Q: The target is a DUF3509 domain-containing protein from Methylobacterium, with this sequence: MSGQAPRRLPPLAALDHAARLLAEHGFNVVARNERGDSLYLQREGCAFALRLSNHARTTKQRQRRTDVLASLVVRDARSSEQVAALVAGTLRDFDLARGRREAQASGAASDSGAASRK

The starting nanobody, numbered sequentially along its chain, is: QLQLVESGGGLVQAGGSLRLSCTASGSALAMGWFRQGPGKEREFVAVIYRFTGGTYYVDSVKGRFTISRDNAKNTLYLQMNSLKSEDTAVYYCAASNDYDDDDFDYWGKGTRVTVSS

Modelled complex:
């Protein structure tokens, strides 16, 4: 019997699994805060960042890093499946936010020829 | 099959320092150190995770020991400062490729550390 009921990963392992799944989607760590417990990840050729941390951003931190389009916080023990769901949701939020930012930069209302895709 | 080889053990005076190394044949999701003292069960010392670099230590070594990794060399380190006689043990490098597993899957043969008064 190799399968167990889904185990909750300890908090540090759950956070690492989130980072591993983000790397599989092309997000690699490009910066961290001084304590090292907040990671900023980017895809090749994308100026926007995704934040991974064990704690929520303060309002001041959010105001300083407007290039951060999504933030994933993993501070509790989580199963691998729960981590995957959190990562999937964060990736979706990132892509939606990126689309809005790109539409705003073009001065576009909602119709810039890319609307048929998103 | 991941192979792990420890080095750096030896005799050191109490209050001294020692750095252990572990060369791995490949990468793993978690790498750590365990130790077994005379007449004792093997106990966890420290772990480092691959993608975040997050670390965790047993309370008795916090502030004295530092786990680190050189990804380019596939080498794990344990810097041991302010050594005490209770740190005398065989130290084992260990690795896991399964976040869901409570135990580590791969083990080195160990390196002996003796702390004298």
């Amino acid at each position: 019997m190799s399968g167990q009921a889904p185990r909750r990963l300890p908090p540090l392992a759950a956070l690492d699994h989130a980072a591993r799944l983000l790397a599989e989607h092309g997000f690699n760590v490009v910066a961290r805060n001084e304590r090292g417990d907040s990671l900023y990840l980017q895809r090749e050729g994308c100026a926007f960042a995704l934040r991974l941390s064990n704690h929520a951003r303060t309002t001041k931190q959010r105001q300083r890093r407007t290039d951060v389009l999504a933030s994933l916080v993993v501070r509790d023990a989580r199963s691998s499946e729960q981590v995957a769901a959190l990562v999937a949701g964060t990736l979706r939020d990132f892509d939606l936010a990126r689309g809005r930012r790109e539409a705003q930069a073009s001065g576009a209302a909602s119709d810039s020829g890319a609307a048929s895709r998103k | 099959q991941l192979q792990l080889v420890e080095s750096g053990g030896g005799l050191v005076q109490a209050g001294g320092s020692l750095r252990l190394s572990c060369t791995a044949s490949g990468s793993a999701l978690a790498m750590g150190w365990f130790r077994q003292g005379p007449g004792k069960e093997r106990e966890f010392v420290a772990v480092i995770y691959r993608f975040t670099g997050g670390t965790y230590y047993v309370d008795s070594v916090k502030g004295r020991f530092t786990i680190s990794r050189d990804n380019a060399k596939n080498t794990l380190y344990l810097q041991m400062n302010s050594l005490k006689s209770e740190d005398t043990a065989v130290y084992y490098c260990a690795a896991s490729n399964d976040y869901d597993d409570d135990d580590f899957d791969y083990w080195g043969k160990g390196t002996r550390v003796t702390v004298s008064s």

A: All structures and binding effects here are predicted by computation, not measured in a laboratory.

Q: What does the binder mutation Asp100Tyr do?

A: It is predicted to strengthen binding. Asp100 makes a backbone hydrogen bond with Arg7 in a target loop, whereas tyrosine rests against both Arg7 and Leu9. Its ring probably offers those side chains more surface to cover. This design becomes the incumbent.

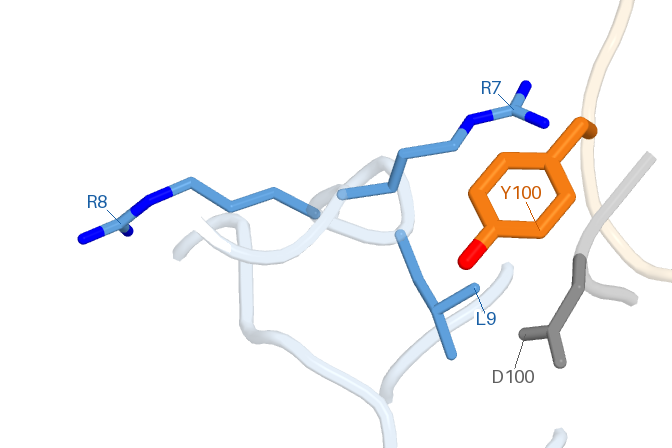
Asp100Tyr, with the old binder overlaid on the new pose, shows the old side chain in gray, the new in orange, and target Arg7, Arg8 and Leu9 in blue. Each close-up shows one of several predicted models, with close polar atoms joined by dashes; the text goes by what most predictions agree on, which may be fewer bonds.

Q: What about Tyr99Ser, next door?

A: Computed binding goes down. Tyr99 touches target Leu9 and the helix residues Ala13, Asp16 and His17, and hydrogen-bonds to Asp16. Serine makes no lasting contact. Binder Tyr100 leaves Arg7 for Ala13 and Asp16, hydrogen-bonding to the latter, which may partly compensate. Tyr99 stays.

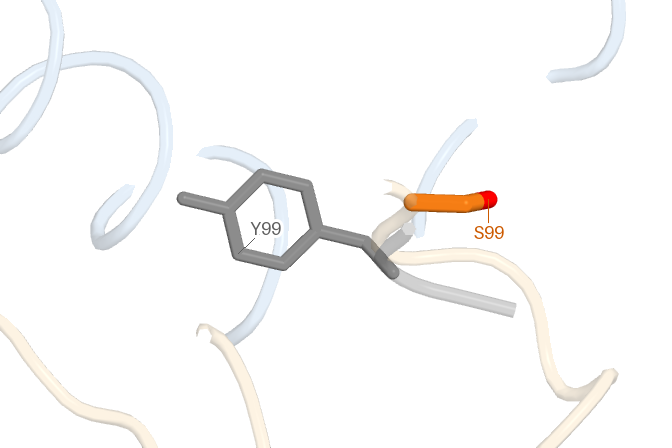
Tyr99Ser is shown with no target residue near enough to draw.

Q: How does Phe51Leu/Tyr99Met/Tyr100Leu fare?

A: It is predicted to destabilize the complex greatly. In the incumbent, Phe51 lies along the target helix at Asp16, Ala19, Arg20 and Ala23. Removing its ring and both tyrosines plausibly costs packing, but the variant cannot be placed reliably, and no single mutation can be blamed.

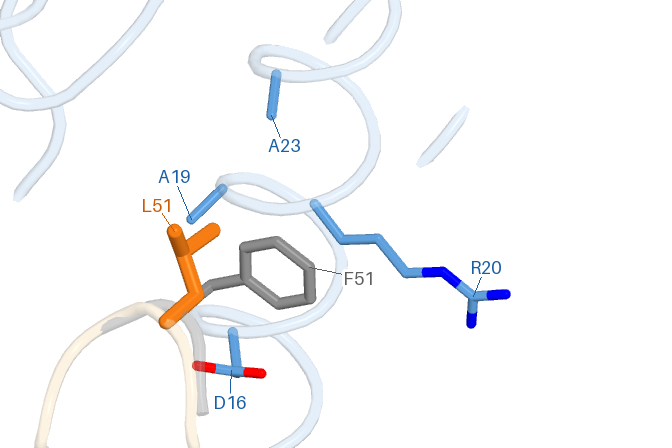
Phe51Leu is overlaid on the earlier pose beside target Asp16, Ala19, Arg20 and Ala23.

Q: And Tyr49Phe/Gly53Lys/Tyr100Asp?

A: The predicted effect is strongly negative. Phe49 keeps the tyrosine's contacts with target Leu12, Ala13 and Asp16, and Lys53 only grazes Asp16 and Arg32. Asp100 gives up the packing against Arg7 and Leu9, which probably contributes, though this step does not separate the mutations.

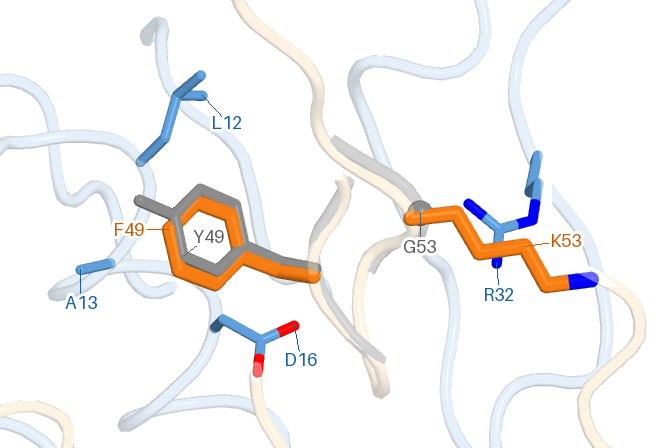
Tyr49Phe/Gly53Lys appears with target Leu12, Ala13, Asp16 and Arg32.

Q: What happens with Thr52His?

A: Computed binding is about unchanged. Thr52 sits against target Leu15, Asp16 and the strand residue Leu39, with backbone hydrogen bonds to Asp16 and Arg32. Histidine preserves these, but trades a side-chain hydrogen bond to Asp16 for one to the backbone of Asp37, apparently an even exchange. The incumbent keeps threonine.

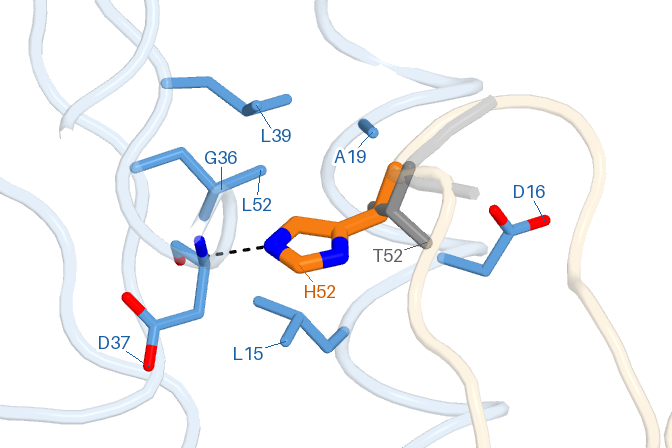
Thr52His is drawn among target residues including Leu15, Asp16, Asp37 and Leu39.

Q: What comes of Tyr49Ser/Tyr100Ala/Asp101Glu?

A: It is predicted to diminish binding sharply. Binder Asp101 has no stable contact to lose, but the two tyrosines cover parts of the target's helix and loop, which small side chains would presumably leave bare. No dependable binding geometry emerges to confirm that.

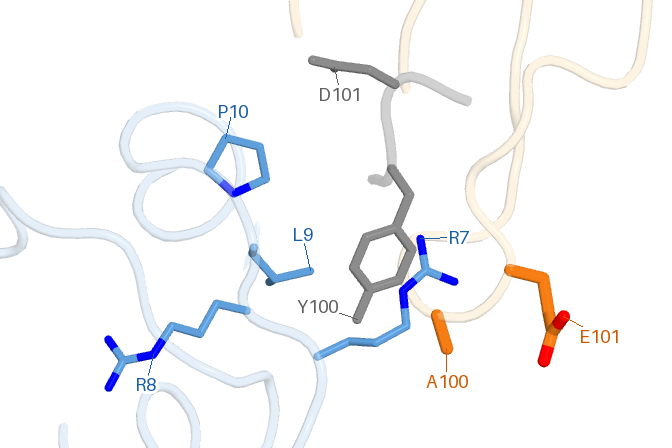
Tyr100Ala/Asp101Glu is overlaid on the earlier pose near target Arg7, Arg8, Leu9 and Pro10.

Q: What does Thr55Phe do?

A: The predicted effect is roughly neutral. Either residue merely brushes target Leu12, so the added ring seems to find little to cover. Thr55 is retained.

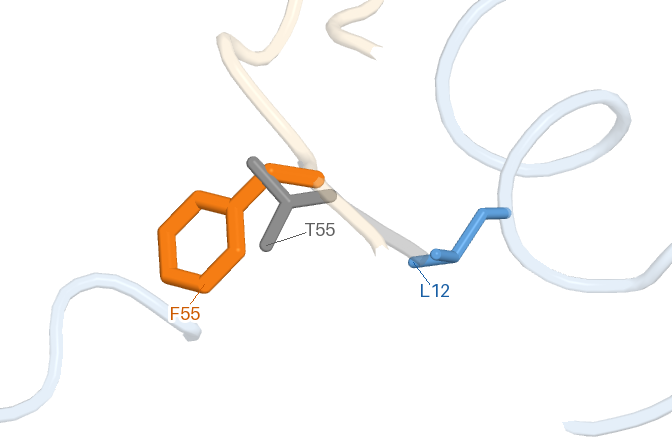
Thr55Phe is shown beside target Leu12.

Q: How about Thr52Asn?

A: Computed binding falls steeply, and the incumbent stands. The variant's position on the target is uncertain, so contacts cannot explain the loss. Asparagine may suit the surface at target Leu15 and Leu39 poorly, but size alone is an unlikely cause, since the larger histidine is tolerated.

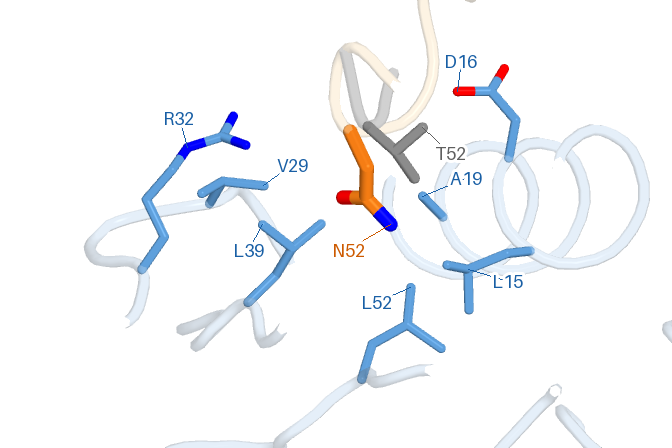
Thr52Asn is overlaid on the earlier pose, with target neighbors including Leu15, Asp16, Arg32 and Leu39.

Q: What is the effect of Tyr99Phe?

A: It is predicted to weaken binding greatly. The ring still meets target Leu9, Ala13, Asp16 and His17, but the hydrogen bond to Asp16 disappears with the hydroxyl. That suggests the carboxylate needs a partner here. Serine may cost less because it leaves room for binder Tyr100 to supply one.

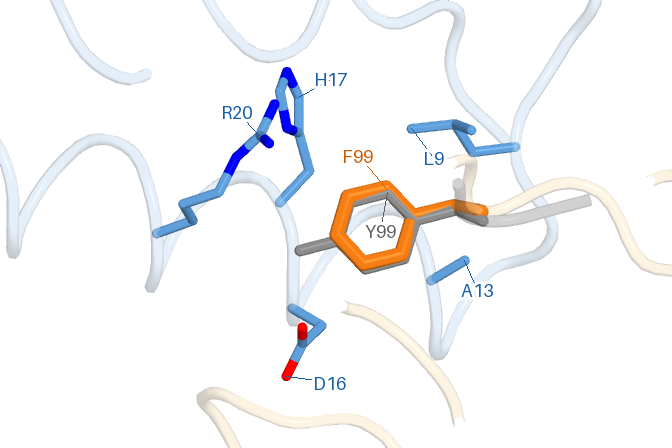
Tyr99Phe appears with target Leu9, Ala13, Asp16, His17 and Arg20.

Q: And Leu29Phe/Ala30Ser/Tyr100Asp?

A: This step has a large negative predicted effect. Phe29 contacts target Arg20 as leucine does, and position 30 stays out of the interface. Asp100 scarcely reaches Arg7, and binder Tyr99 loses target Leu9. A new backbone hydrogen bond between binder Asp98 and Arg7 apparently cannot make up for the lost loop packing, though the other mutations may share the blame.

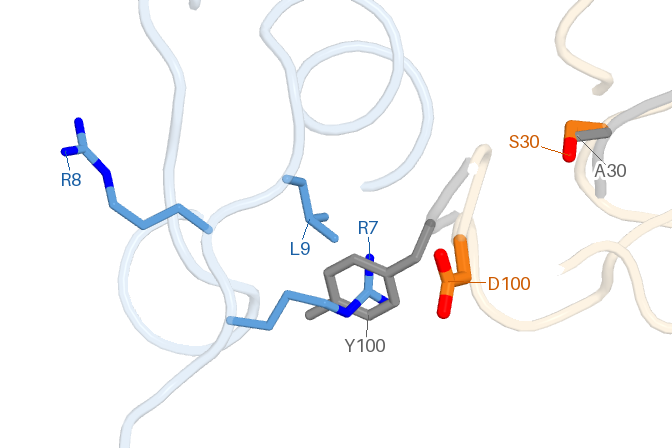
Ala30Ser/Tyr100Asp is shown with target Arg7, Arg8 and Leu9.

Q: What does Phe51Leu do alone?

A: Computed binding drops markedly. Leucine keeps the backbone hydrogen bond to target Asp16 and still touches Asp16, Ala19 and Arg20, but no longer reaches Ala23. Being hydrophobic seems insufficient here: the ring's length and flat face probably matter. Phe51 stays.

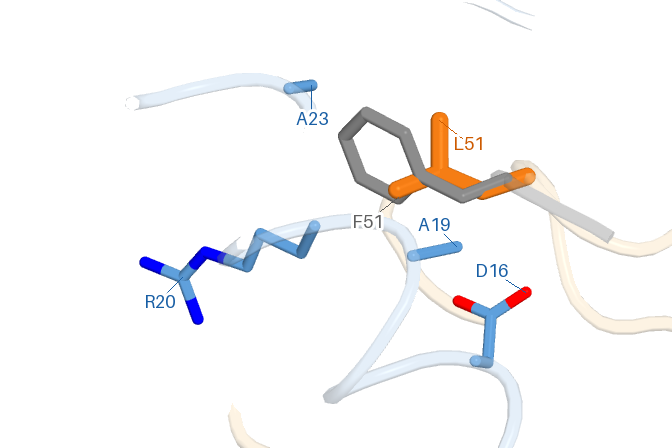
Phe51Leu is drawn against target Asp16, Ala19, Arg20 and Ala23.

Q: What about Phe51Tyr/Tyr99Arg/Tyr100Arg?

A: The combination is predicted to destabilize the complex severely. Tyr51 preserves the phenylalanine's contacts. Arg99, however, loses the bond to target Asp16, packs only against His17 and lies near Arg20, while Arg100 sits against target Arg7. Repulsion between positive charges likely adds to the lost packing.

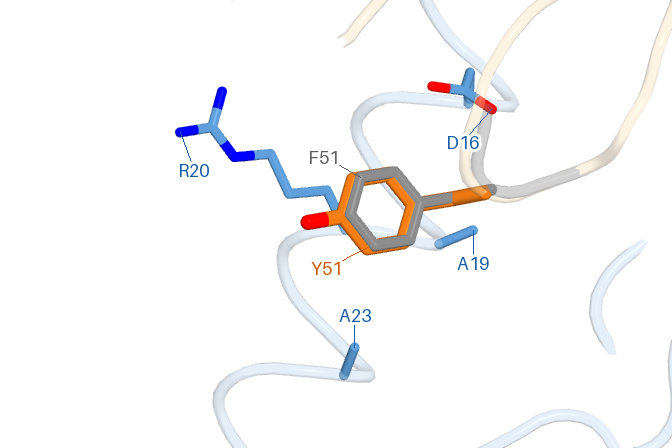
Phe51Tyr appears beside target Asp16, Ala19, Arg20 and Ala23.

Q: How does Tyr49Phe/Gly54Ala/Asp101Leu fare?

A: It is predicted to boost binding. Phe49 holds the same contacts with target Leu12, Ala13 and Asp16. Ala54 now meets Leu12 and Leu101 meets Pro10, where glycine and aspartate have no persistent contact. Covering this nonpolar patch is a plausible reason, although no mutation can be credited alone. All three join Tyr100 in the new incumbent.

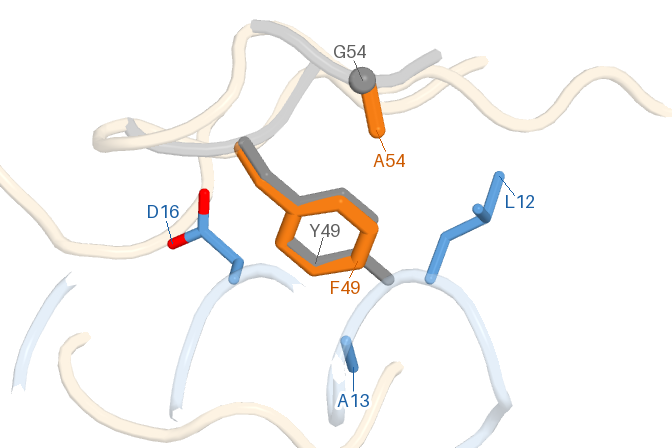
Tyr49Phe/Gly54Ala is shown with target Leu12, Ala13 and Asp16.

Q: What follows from Leu101Tyr?

A: The predicted effect is heavily negative. Tyrosine still touches target Pro10, but the salt bridge between binder Asp102 and target Arg7 is lost. The bulkier ring may shift its neighbor out of position. Leu101 is kept.

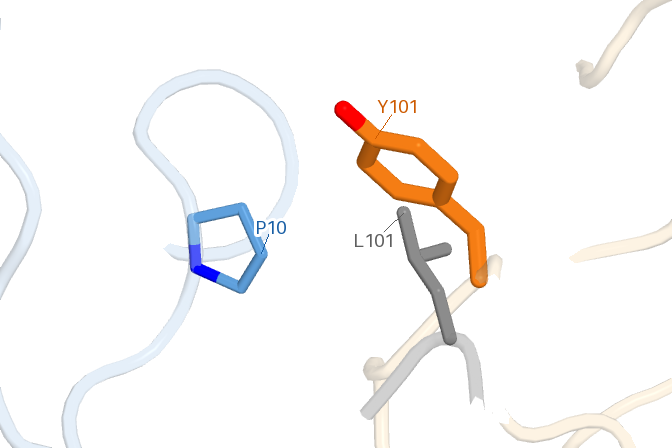
Leu101Tyr is drawn next to target Pro10.

Q: And Thr52Arg/Tyr100Ala/Asp102Tyr?

A: Computed binding goes far down. With no trustworthy arrangement of the complex, the cause is unclear. The mutations do remove the binder's Thr52 hydroxyl, Tyr100 ring and Asp102 charge, each of which engages the target in the incumbent.

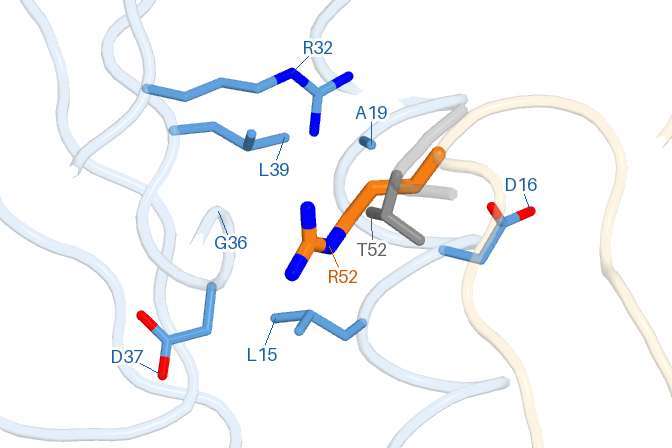
Thr52Arg appears among target residues including Leu15, Asp16, Arg32 and Leu39.

Q: What does Phe49Lys/Tyr56Ala/Tyr100Gln do?

A: It is predicted to weaken binding drastically. In the incumbent, Tyr56 lies against target Pro10 and Leu12 and hydrogen-bonds to the Leu12 backbone. Losing it and two other rings, while putting a charge near Leu12, could undo much nonpolar packing. That is conjecture, as the variant's placement is unresolved.

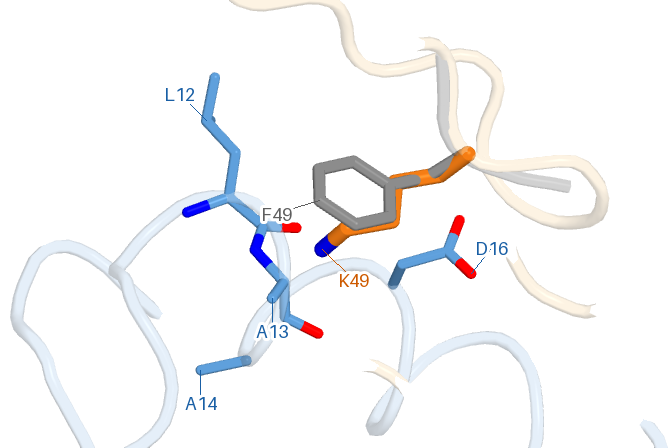
Phe49Lys is overlaid on the earlier pose by target Leu12, Ala13, Ala14 and Asp16.

Q: How about Phe51Arg/Tyr56Gly/Asp102Gly?

A: This is predicted to diminish binding greatly. Arg51 retains target Asp16 and Arg20 but loses Ala19 and Ala23. Gly56 hardly reaches Leu12, and Gly102 cannot form the salt bridge to Arg7. Binder Tyr100 gains contact with target Arg8, seemingly too little to offset such widespread losses.

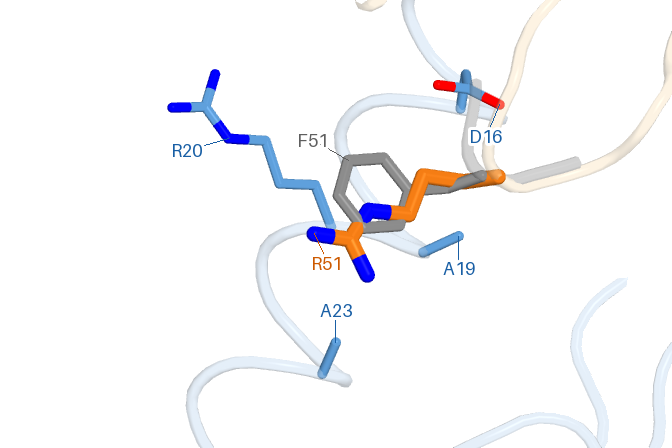
Phe51Arg is shown with target Asp16, Ala19, Arg20 and Ala23.

Q: What happens with Phe49Tyr/Tyr99Phe/Tyr100Asp?

A: Computed binding declines sharply. The modelled complex is too uncertain to read contacts from, but the result agrees with the single mutations that favor tyrosine at binder positions 99 and 100.

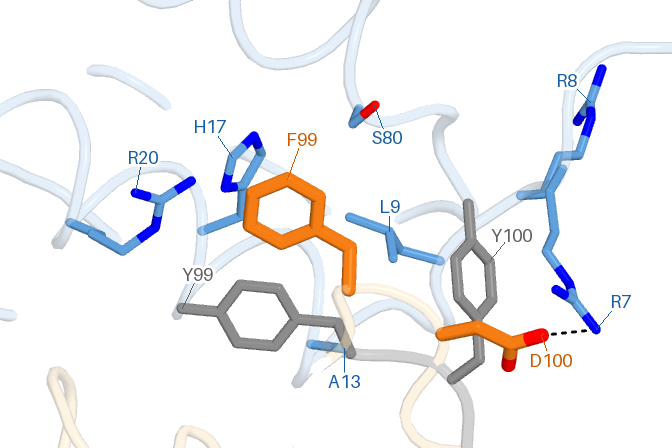
Tyr99Phe/Tyr100Asp appears with target residues including Arg7, Leu9, Ala13 and His17.

Q: And Phe49Tyr/Ala54Gly/Tyr100Asp?

A: The predicted effect is negative. Tyr49 makes the same contacts as phenylalanine, but Gly54 lets go of target Leu12. Asp100 loses Leu9 and forms a salt bridge with Arg7 while binder Asp102 loses its own. The bridge thus seems only to change hands as nonpolar contact shrinks. The incumbent holds.

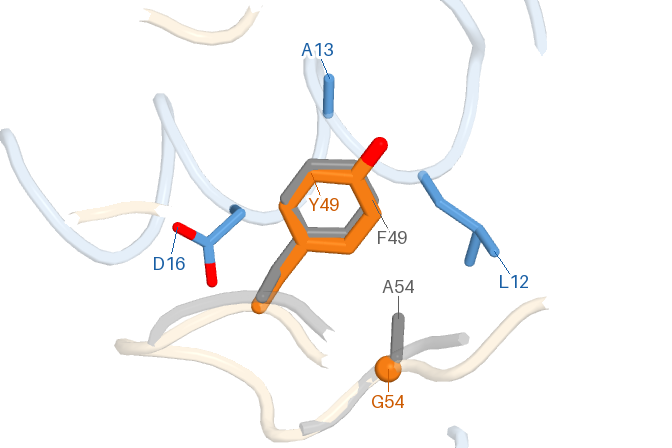
Phe49Tyr/Ala54Gly is drawn with target Leu12, Ala13 and Asp16.

Q: Which design is best overall?

A: The one carrying Tyr49Phe/Gly54Ala/Asp100Tyr/Asp101Leu. It is predicted to bind far more strongly than the starting nanobody, and its interface is modelled with confidence.

Its sequence is: QLQLVESGGGLVQAGGSLRLSCTASGSALAMGWFRQGPGKEREFVAVIFRFTGATYYVDSVKGRFTISRDNAKNTLYLQMNSLKSEDTAVYYCAASNDYYLDDFDYWGKGTRVTVSS

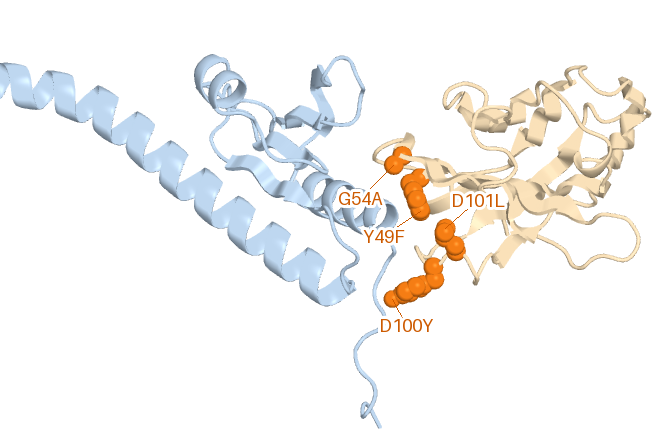
The whole final complex shows the target in pale blue and the binder in pale orange, with side chains that differ from the start as orange spheres.

Q: What does this target want from a binder?

A: The predictions favor aromatic packing along the target helix, combined with hydrogen bonds to its Asp16. On the binder, that means tyrosine at 99, hydroxyl included, and phenylalanine at 51, reaching to target Ala23. Position 52 takes threonine or histidine, and either phenylalanine or tyrosine makes the contacts at 49.

Toward the target's loop, they favor binder Tyr100 against Arg7 and Leu9, with binder Asp102 paired to Arg7. The binder's Ala54, Tyr56 and Leu101 cover target Pro10 and Leu12, although the support for positions 54, 56 and 102 rests on combined mutations and modelled contacts.

They disfavor serine or phenylalanine at 99, leucine at 51, asparagine at 52 and tyrosine at 101. Designs that strip several interface rings at once, or place arginines beside target Arg7 and Arg20, also fare poorly, while a ring at the peripheral position 55 brings no predicted gain.